The starting design is a 71-residue minibinder that has no reliable modelled position on its target, uroporphyrinogen-III synthase from Alphaproteobacteria. All structures and binding outcomes here are computed, with no affinity measurements behind them.

Target sequence: MRILVTRPEPDAQSTIDRLRAIGIEGVAAPLMSRVTLDFHLPALEGFAALAVTSTNALRALAERQPLDPLLHLPVYAVGDRTAHEARLLGFTDVVSTGGTLDGLATTLALARIAGPILYPAGRHLSGDLARALAPHGVMVVTVTTYDMVAEPALPPSILAQLQDDGFGAVLLYSRRSAEIFAHLTAPSLPETKRRALAALCLAENVAQPLIEWRFNRVHLADRPDEEAMMALALAFAREQSGP

Starting design: MEPESTAFVVLPENLPEAVRLALSPSPDFVATVSAEGLEPETFDLATAEDARRLPDPGGRPWRVTGRRRPR

The two are predicted to dock like this:
């Protein structure tokens, strides 16, 4: 049995590697790609910290400039994955703040940071941290560094395999990915095929667009994390091979 | 053409510094500032000193965006 993996790269390959470790073949069909924008950083003197909510922002920074002038700054990362990426890039003072934007904002407010915070962010997420911290007297400078751009179509070979029952399931990690998947498949995938394809979703809100488009076989991870998604994939694969 | 912008939400006392940072990428940047409830709601500033001439937003925070001037 093969499972379709729709995450942007490099996450798609990471998920495929984890699936292979549990005996499942994954096939990549990223529905979005990161595009590094033509951004300009303000003068860096006087910044007291970096705040980061996505590894994509770190990658966008690294693509456009040497990181050396930034490496001395403490980094407040929204969660462990972003903190790990920051450490790999050479940041030495990195704090992971529990996985939510609210947790990040609370940590920054309590840290009594004595200067502006640089926040490299995605196009659709910019501004929220700055608004959360303004009442606490913490200035956040948001720089929009990347966009996540939807693919206009699935690769023809992937679409042909979907039409030929070539995948037992699709993994979906976000509501936007589920919406794109449904839109890209609906013109070519008959309702009978959509009803038969299993969708393994990170959370209930990810699944909502699929139900509207008649993808009736929806399974949810127990927690919104990669370990729970792998457990779901393994349980699903074992169920399909039992009878 | 409007490339990437820098955005801040700051208390009124921090507005001059926020404007200076928004203008810092190059001399041809403009700082757009806004506060809900003002008329006009939005102002374009060329210098941080211009922030001192803005109306009192009544304790509401300012939103500051830096962007390159149109050609």
């Amino acid at each position: 049995m093969r499972i379709l993996v729709t995450r942007p790269e490099p996450d798609a390959q990471s998920t495929i590697d984890r699936l292979r470790a549990i005996g499942i073949e994954g096939v990549a069909a990223p529905l979005m790609s990161r595009v590094t924008l033509d951004f300009h950083l303000p003068a860096l003197e006087g910044f007291a910290a970096l705040a980061v909510t996505s590894t994509n922002a770190l990658r966008a920074l690294a693509e456009r400039q040497p990181l050396d002038p930034l490496l001395h700054l403490p980094v407040y990362a929204v969660g462990d994955r972003t903190a790990h990426e920051a450490r790999l890039l050479g940041f030495t003072d990195v704090v992971s703040t529990g996985g939510t934007l609210d947790g990040l904002a609370t940590t920054l407010a309590l840290a009594r940071i004595a200067g502006p915070i640089l926040y490299p962010a995605g196009r659709h997420l910019s501004g929220d941290l700055a608004r959360a911290l303004a009442p606490h007297g913490v200035m956040v400078v948001t720089v929009t560094t990347y966009d996540m751009v939807a693919e206009p179509a699935l690769p023809p070979s992937i679409l042909a395999q979907l039409q030929d029952d070539g995948f037992g399931a699709v993994l979906l990690y976000s509501r936007r990915s589920a919406e794109i998947f449904a839109h890209l498949t609906a013109p070519s995938l008959p309702e009978t095929k959509r009803r038969a394809l299993a969708a393994l979703c990170l959370a209930e809100n990810v699944a909502q667009p699929l139900i509207e488009w008649r993808f009736n076989r929806v399974h949810l991870a127990d927690r919104p994390d990669e370990e729970a998604m792998m457990a779901l994939a393994l349980a699903f694969a074992r169920e399909q091979s039992g009878p | 053409m409007e490339p990437e912008s820098t955005a801040f939400v700051v208390l009124p006392e921090n507005l001059p510094e926020a404007v200076r940072l928004a203008l810092s990428p190059s001399p041809d940047f403009v700082a757009t500032v806004s506060a809900e409830g003002l008329e006009p709601e939005t102002f374009d500033l060329a210098t941080a000193e211009d922030a001192r001439r803005l109306p009192d937003p009544g304790g509401r925070p300012w939103r500051v965006t830096g962007r390159r001037r149109p050609r």

Round 1 makes the edit P25→A in the binder's first helix, where the proline has no assignable contacts. The edit is predicted to strengthen the interaction, and the variant becomes the incumbent, the best design so far. A pose emerges with A25 against target H40. Alanine restores a backbone NH, which may steady the helix.

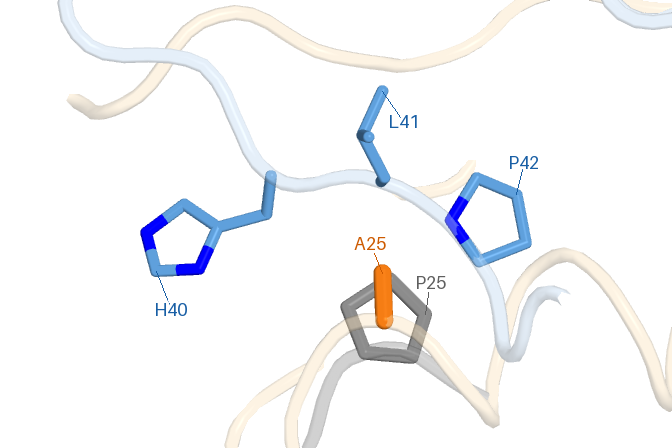
P25→A beside target H40, L41 and P42, with the old side chain gray, the new one orange and target residues blue. Dashes in these pictures mark polar contacts in a single prediction; the text follows the consensus of the predictions, so the two can differ.

Round 2 combines E4→D, V9→I and A18→P. Loop residue E4 lies along target L37–F39, hydrogen-bonding to D38's backbone and forming a salt bridge with R123. First-strand V9 meets target A130, R131 and A134, and first-helix A18 meets M139. The predicted outcome is a steep decline. No reliable pose remains; proline may disrupt the helix, though no edit is isolated.

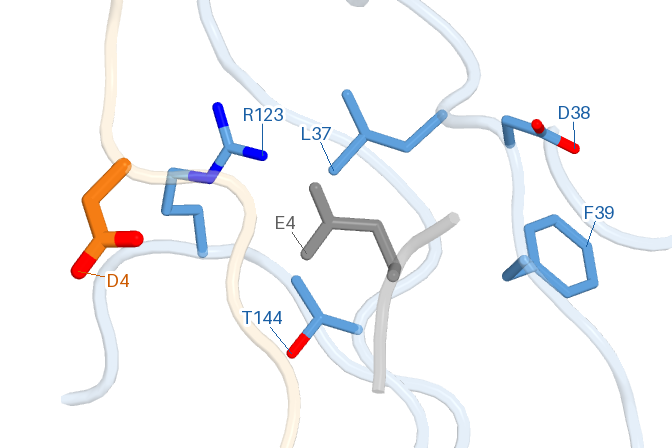
E4→D overlaid on the incumbent's pose, near target L37–F39 and R123.

Round 3 tests F29→L, replacing a second-strand ring that rests on target H40. The predicted binding outlook is neutral, and the incumbent stays. L29 holds no steady contact and the pose shifts. Binder E4 loses its contacts with L37–F39, while T6 reaches target H40, F8 reaches P42 and V9 bonds to T142's backbone, perhaps compensating.

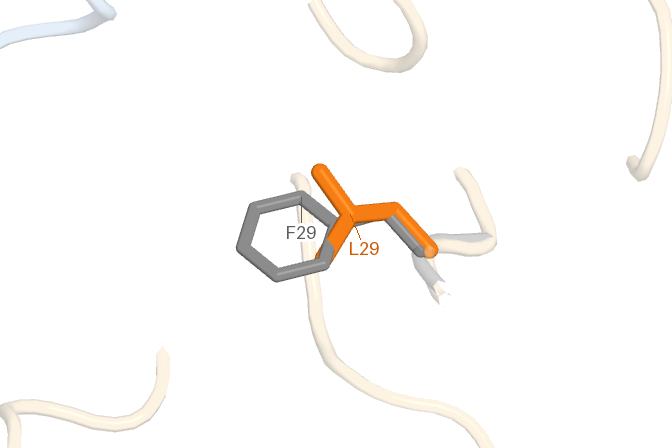
F29→L, with the old binder overlaid on the new pose.

Round 4 introduces A18→R and F29→W, at the contacts with target M139 and H40. So edited, the binder is expected to bind far less strongly. Its placement becomes uncertain, possibly because one or both larger side chains crowd the interface.

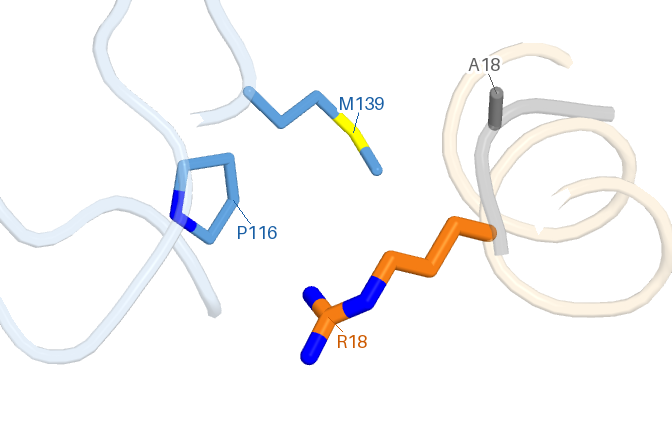
A18→R overlaid on the incumbent's pose, near target P116 and M139.

Round 5 brings P3→L, A7→Q and A18→Y. Loop residue P3 touches target H40, first-strand A7 shares a backbone hydrogen bond with T142, and A18 meets M139. This variant is probably a weaker binder than the incumbent. It has no dependable pose, so contacts cannot identify the cause.

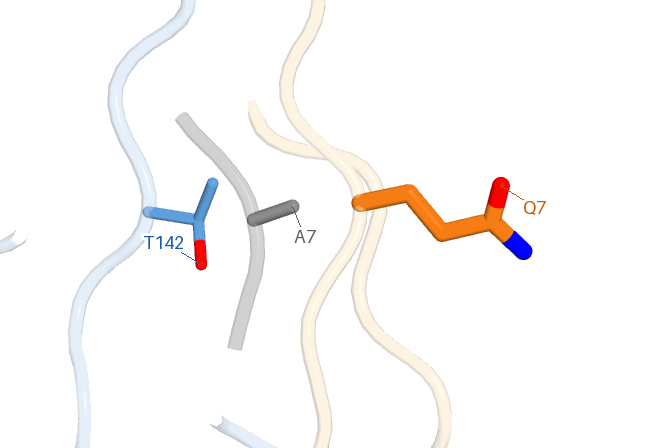
A7→Q overlaid on the incumbent's pose, near target T142.

Round 6 pairs S5→L with P61→L. First-strand S5 grazes target T142 and T144, while loop residue P61 makes no steady contact. The pair is predicted to strengthen the interaction greatly, and both edits are carried forward. L5 nestles against target P42, V141 and V143, and L61 covers R131, A134 and P135 on a target helix, although binder E4 leaves L37–F39. Burying these two largely nonpolar patches probably explains the gain, but the leucines' shares cannot be separated.

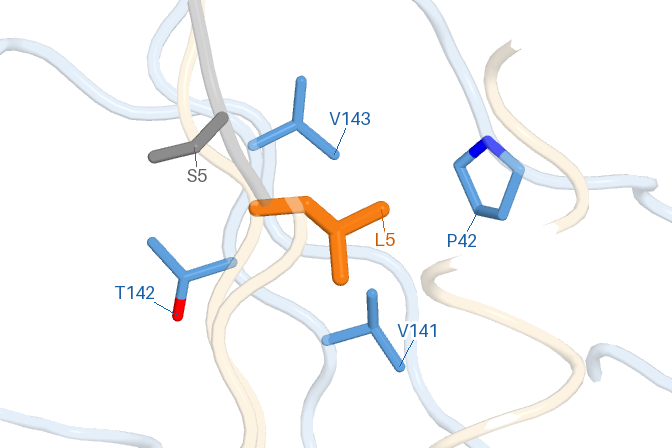
S5→L among target P42 and V141–V143.

Round 7 applies L5→N and E36→L. L5 occupies the target's P42, V141 and V143 patch, and loop residue E36 forms a salt bridge with target R131. The modelled result is a sharp decline. No trustworthy pose survives, plausibly because a nonpolar contact turns polar and a charge pair disappears.

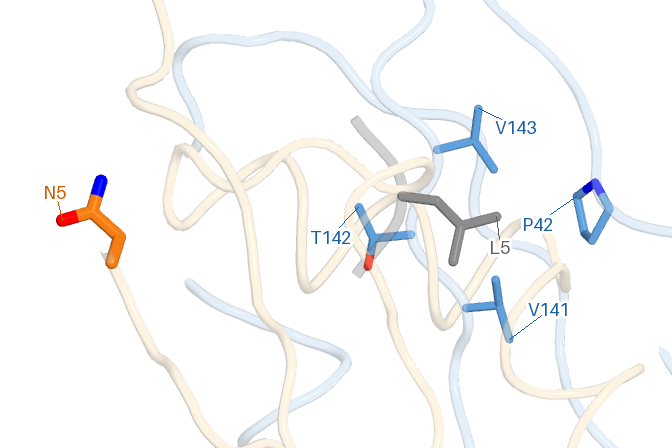
L5→N overlaid on the incumbent's pose, near target P42 and V141–V143.

Round 8 makes F8→D, A18→G and L21→A. First-strand F8 leans on target A130 and R131, A18 on M139, and first-helix L21 on P42, F47 and P116. The predicted outlook is strongly negative. The binder has no settled placement. All three edits remove nonpolar surface, and glycine may also loosen the helix.

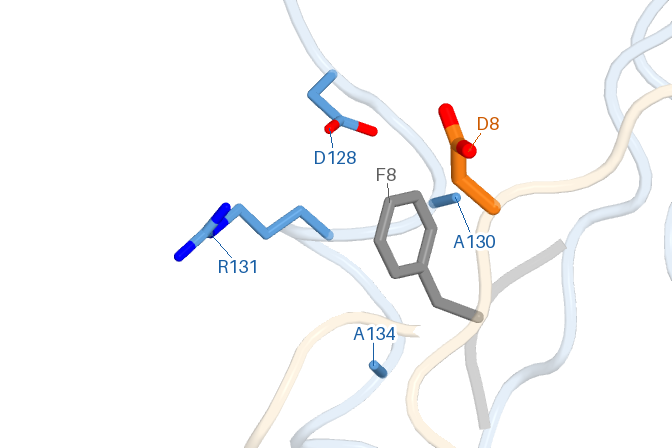
F8→D near target D128, A130, R131 and A134.

Round 9 tries L5→S and P12→R. L5 sits on target P42, V141 and V143, while first-helix P12 has no steady partner. With these edits, the binder is expected to bind much less strongly. S5 makes only a backbone hydrogen bond to target T144, and R12 finds no partner. Binder E4, T6 and R63 gain contacts with target F39, V143 and D128, respectively, which apparently cannot replace the leucine's packing.

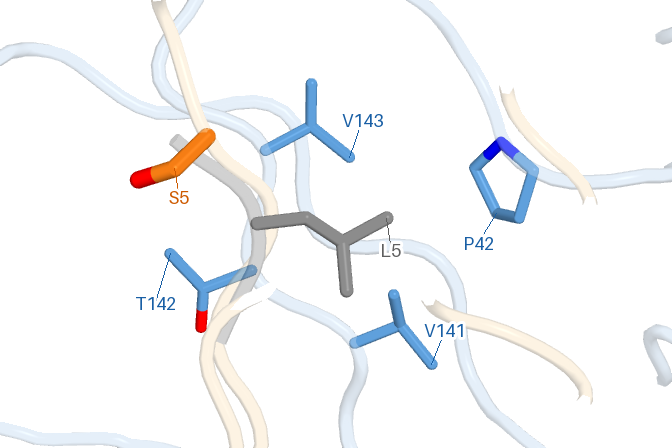
L5→S beside target P42 and V141–V143.

Round 10 combines L5→I, at that same patch, with A25→L, at the contact with target H40. The variant is probably a far weaker binder than the incumbent. I5 only brushes target T142 and V143. L25 spreads across H40–P42, and binder R63 pairs with target D128, but binder S24 loses its packing and hydrogen bond with target A43. Isoleucine's branching may fit poorly, or the larger residue 25 may displace the helix.

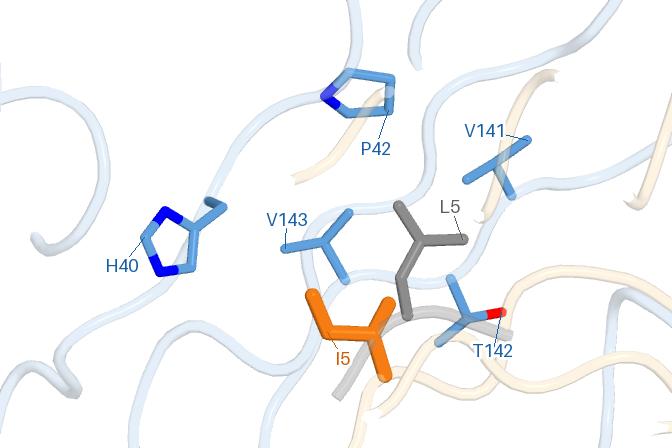
L5→I beside target H40, P42 and V141–V143.

Round 11 edits the first helix with A18→Y, R20→N and S24→W. A18 meets target M139, R20 skims E45, and S24 rests on A43 and hydrogen-bonds to its backbone. The set is predicted to weaken the interaction severely. No clear pose results. Tryptophan removes the bonding hydroxyl, and either new ring could crowd the target.

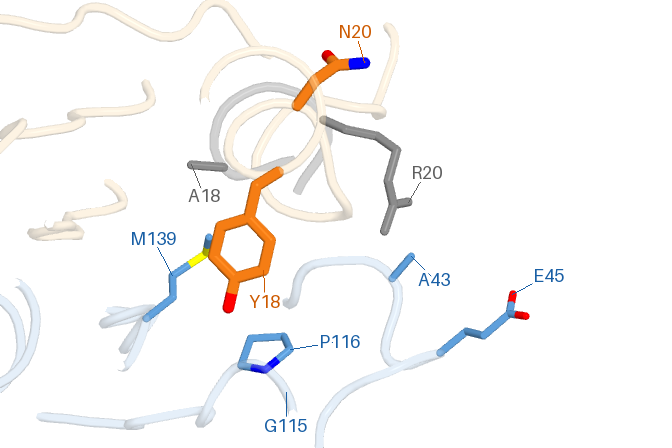
A18→Y and R20→N overlaid on the incumbent's pose, near target A43, E45, P116 and M139.

Round 12 installs L5→Y and E36→Y, replacing the contact with target P42, V141 and V143 and the salt bridge to R131. The computed outcome is a large decline. Y5 lies against target D38 and F39 instead, with a backbone bond to T144. Y36 hydrogen-bonds to target D128 and touches R131, while binder L61 loses R131 and P135. Poorer coverage of both leucine patches and the missing charge pair are likely causes.

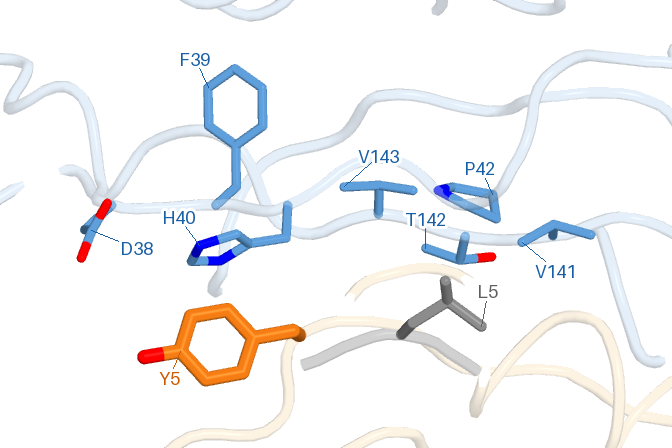
L5→Y near target D38–H40, P42 and V141–V143.

Round 13 tests A7→L and A25→K, where the alanines touch target V141 and H40, respectively. The predicted outlook is negative. L7 reaches target M139 and V141, and K25 touches A43 and forms a salt bridge with E45. However, binder S24 loses target A43 and L61 loses P135. As in round 10, enlarging residue 25 may disturb the helix's seating.

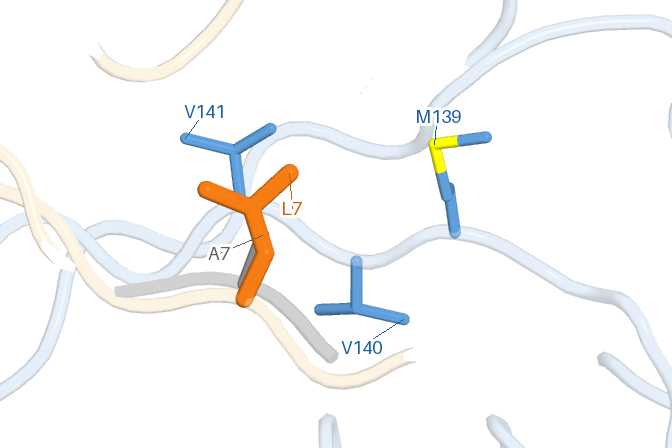
A7→L beside target M139–V141.

Round 14 introduces E4→P, E17→V and R20→N. E4 has a backbone bond to target T144, first-helix E17 lies against M139, and R20 skims E45. The edited binder is expected to bind about as strongly, so the incumbent stays. P4 only grazes target T142 and T144, V17 retains M139, and N20 has no steady contact. New contacts from binder E2 to target H40 and from P3 to L37 may offset the lost bond.

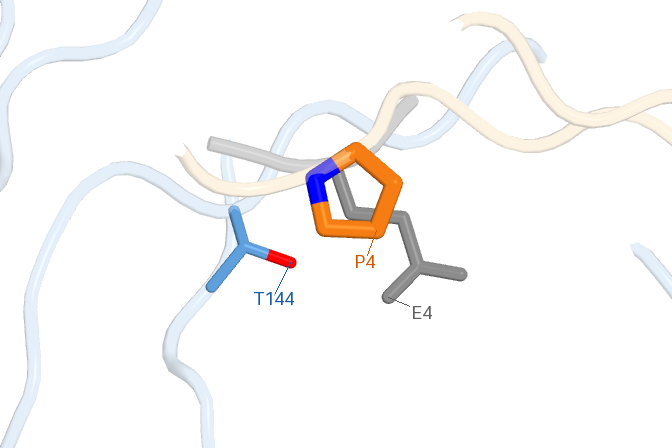
E4→P beside target T144.

Round 15 rewrites the first strand with T6→I, A7→S and F8→I. T6 bonds to target T142's backbone, A7 touches V141, and F8 leans on A130 and R131. The variant is probably a stronger binder, and becomes the incumbent. S7 takes over the T142 bond, I8 settles on target M139 and V141, and I6 lightly touches H40, P42 and V141–V143. Binder R63 gains a salt bridge to target D128, while A18 eases off M139. The strand seems to realign favorably, with no single edit separable.

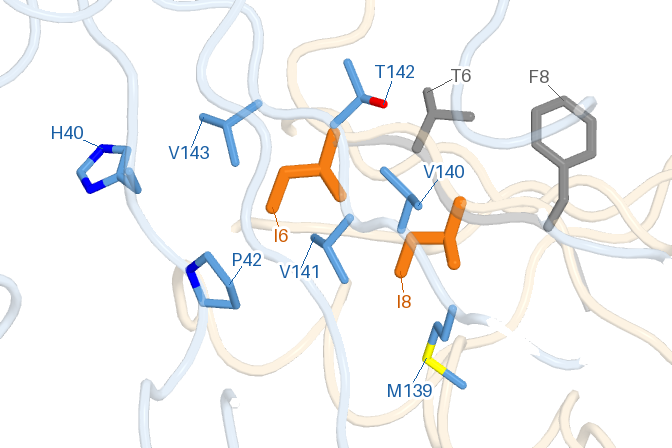
F8→I and T6→I near target H40, P42 and M139–V143.

Round 16 pairs A18→V with R63→M. A18 now only grazes target M139, and fourth-strand R63 forms the salt bridge with D128. The pair is predicted to weaken the interaction greatly. V18 presses on M139, and M63 merely brushes target R131. Binder E4 gains target D38 and F39, and I6 gains P42, but I8 loses M139, S24 its packing on A43, and L61 its contact with R131. The lost charge pair and crowding around M139 may both contribute.

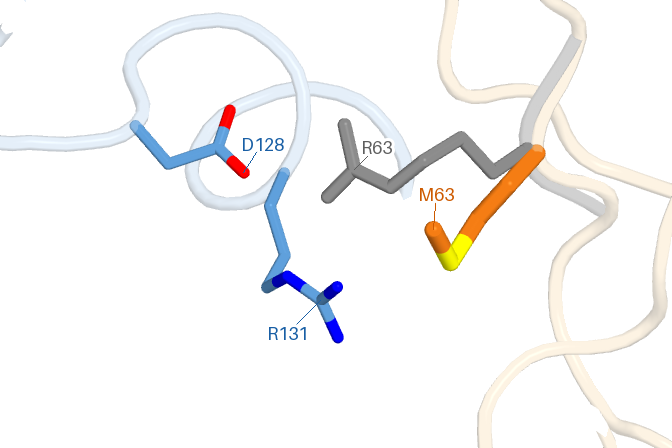
R63→M near target D128 and R131.

The best design is that of round 15, carrying S5→L, T6→I, A7→S, F8→I, P25→A and P61→L. It has a confidently modelled interface and is predicted to bind far better than the start.

Final design: MEPELISIVVLPENLPEAVRLALSASPDFVATVSAEGLEPETFDLATAEDARRLPDPGGRLWRVTGRRRPR

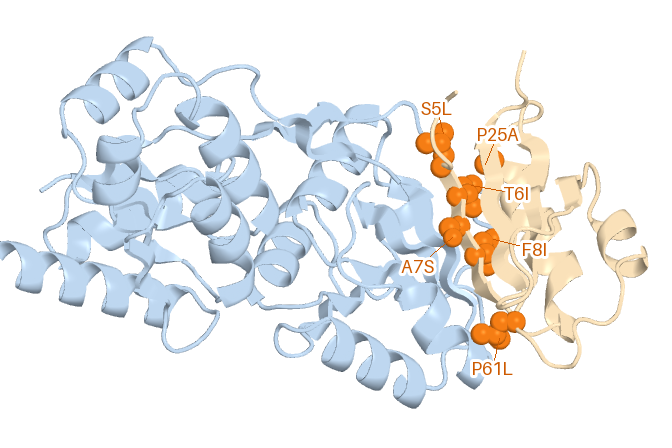
The final complex, with the target pale blue, the binder pale orange and side chains that differ from the start as orange spheres.

Against this target, the predictions favor a binder strand running along target M139–T144, with backbone hydrogen bonds from binder L5 to T144 and S7 to T142, and nonpolar I8 and V10 covering M139. Leucine is preferred at position 5, although its final contact is through the backbone and every alternative came with a second edit. The target helix suits nonpolar V9 and L61 around R131 and A134, with acidic E36 pairing with R131. Basic R63 and R68 complement target D128 and D38.

On the binder's helix, the predictions favor L21 against target F47 and P116, a small hydroxyl at 24 for the A43 backbone, and alanine at 18 and 25. Binder positions 4, 17, 20 and 29 tolerate some change. On evidence from combined edits, the predictions disfavor replacing A18, enlarging residues 24 or 25, stripping nonpolar contacts, and removing the charges at 36 or 63.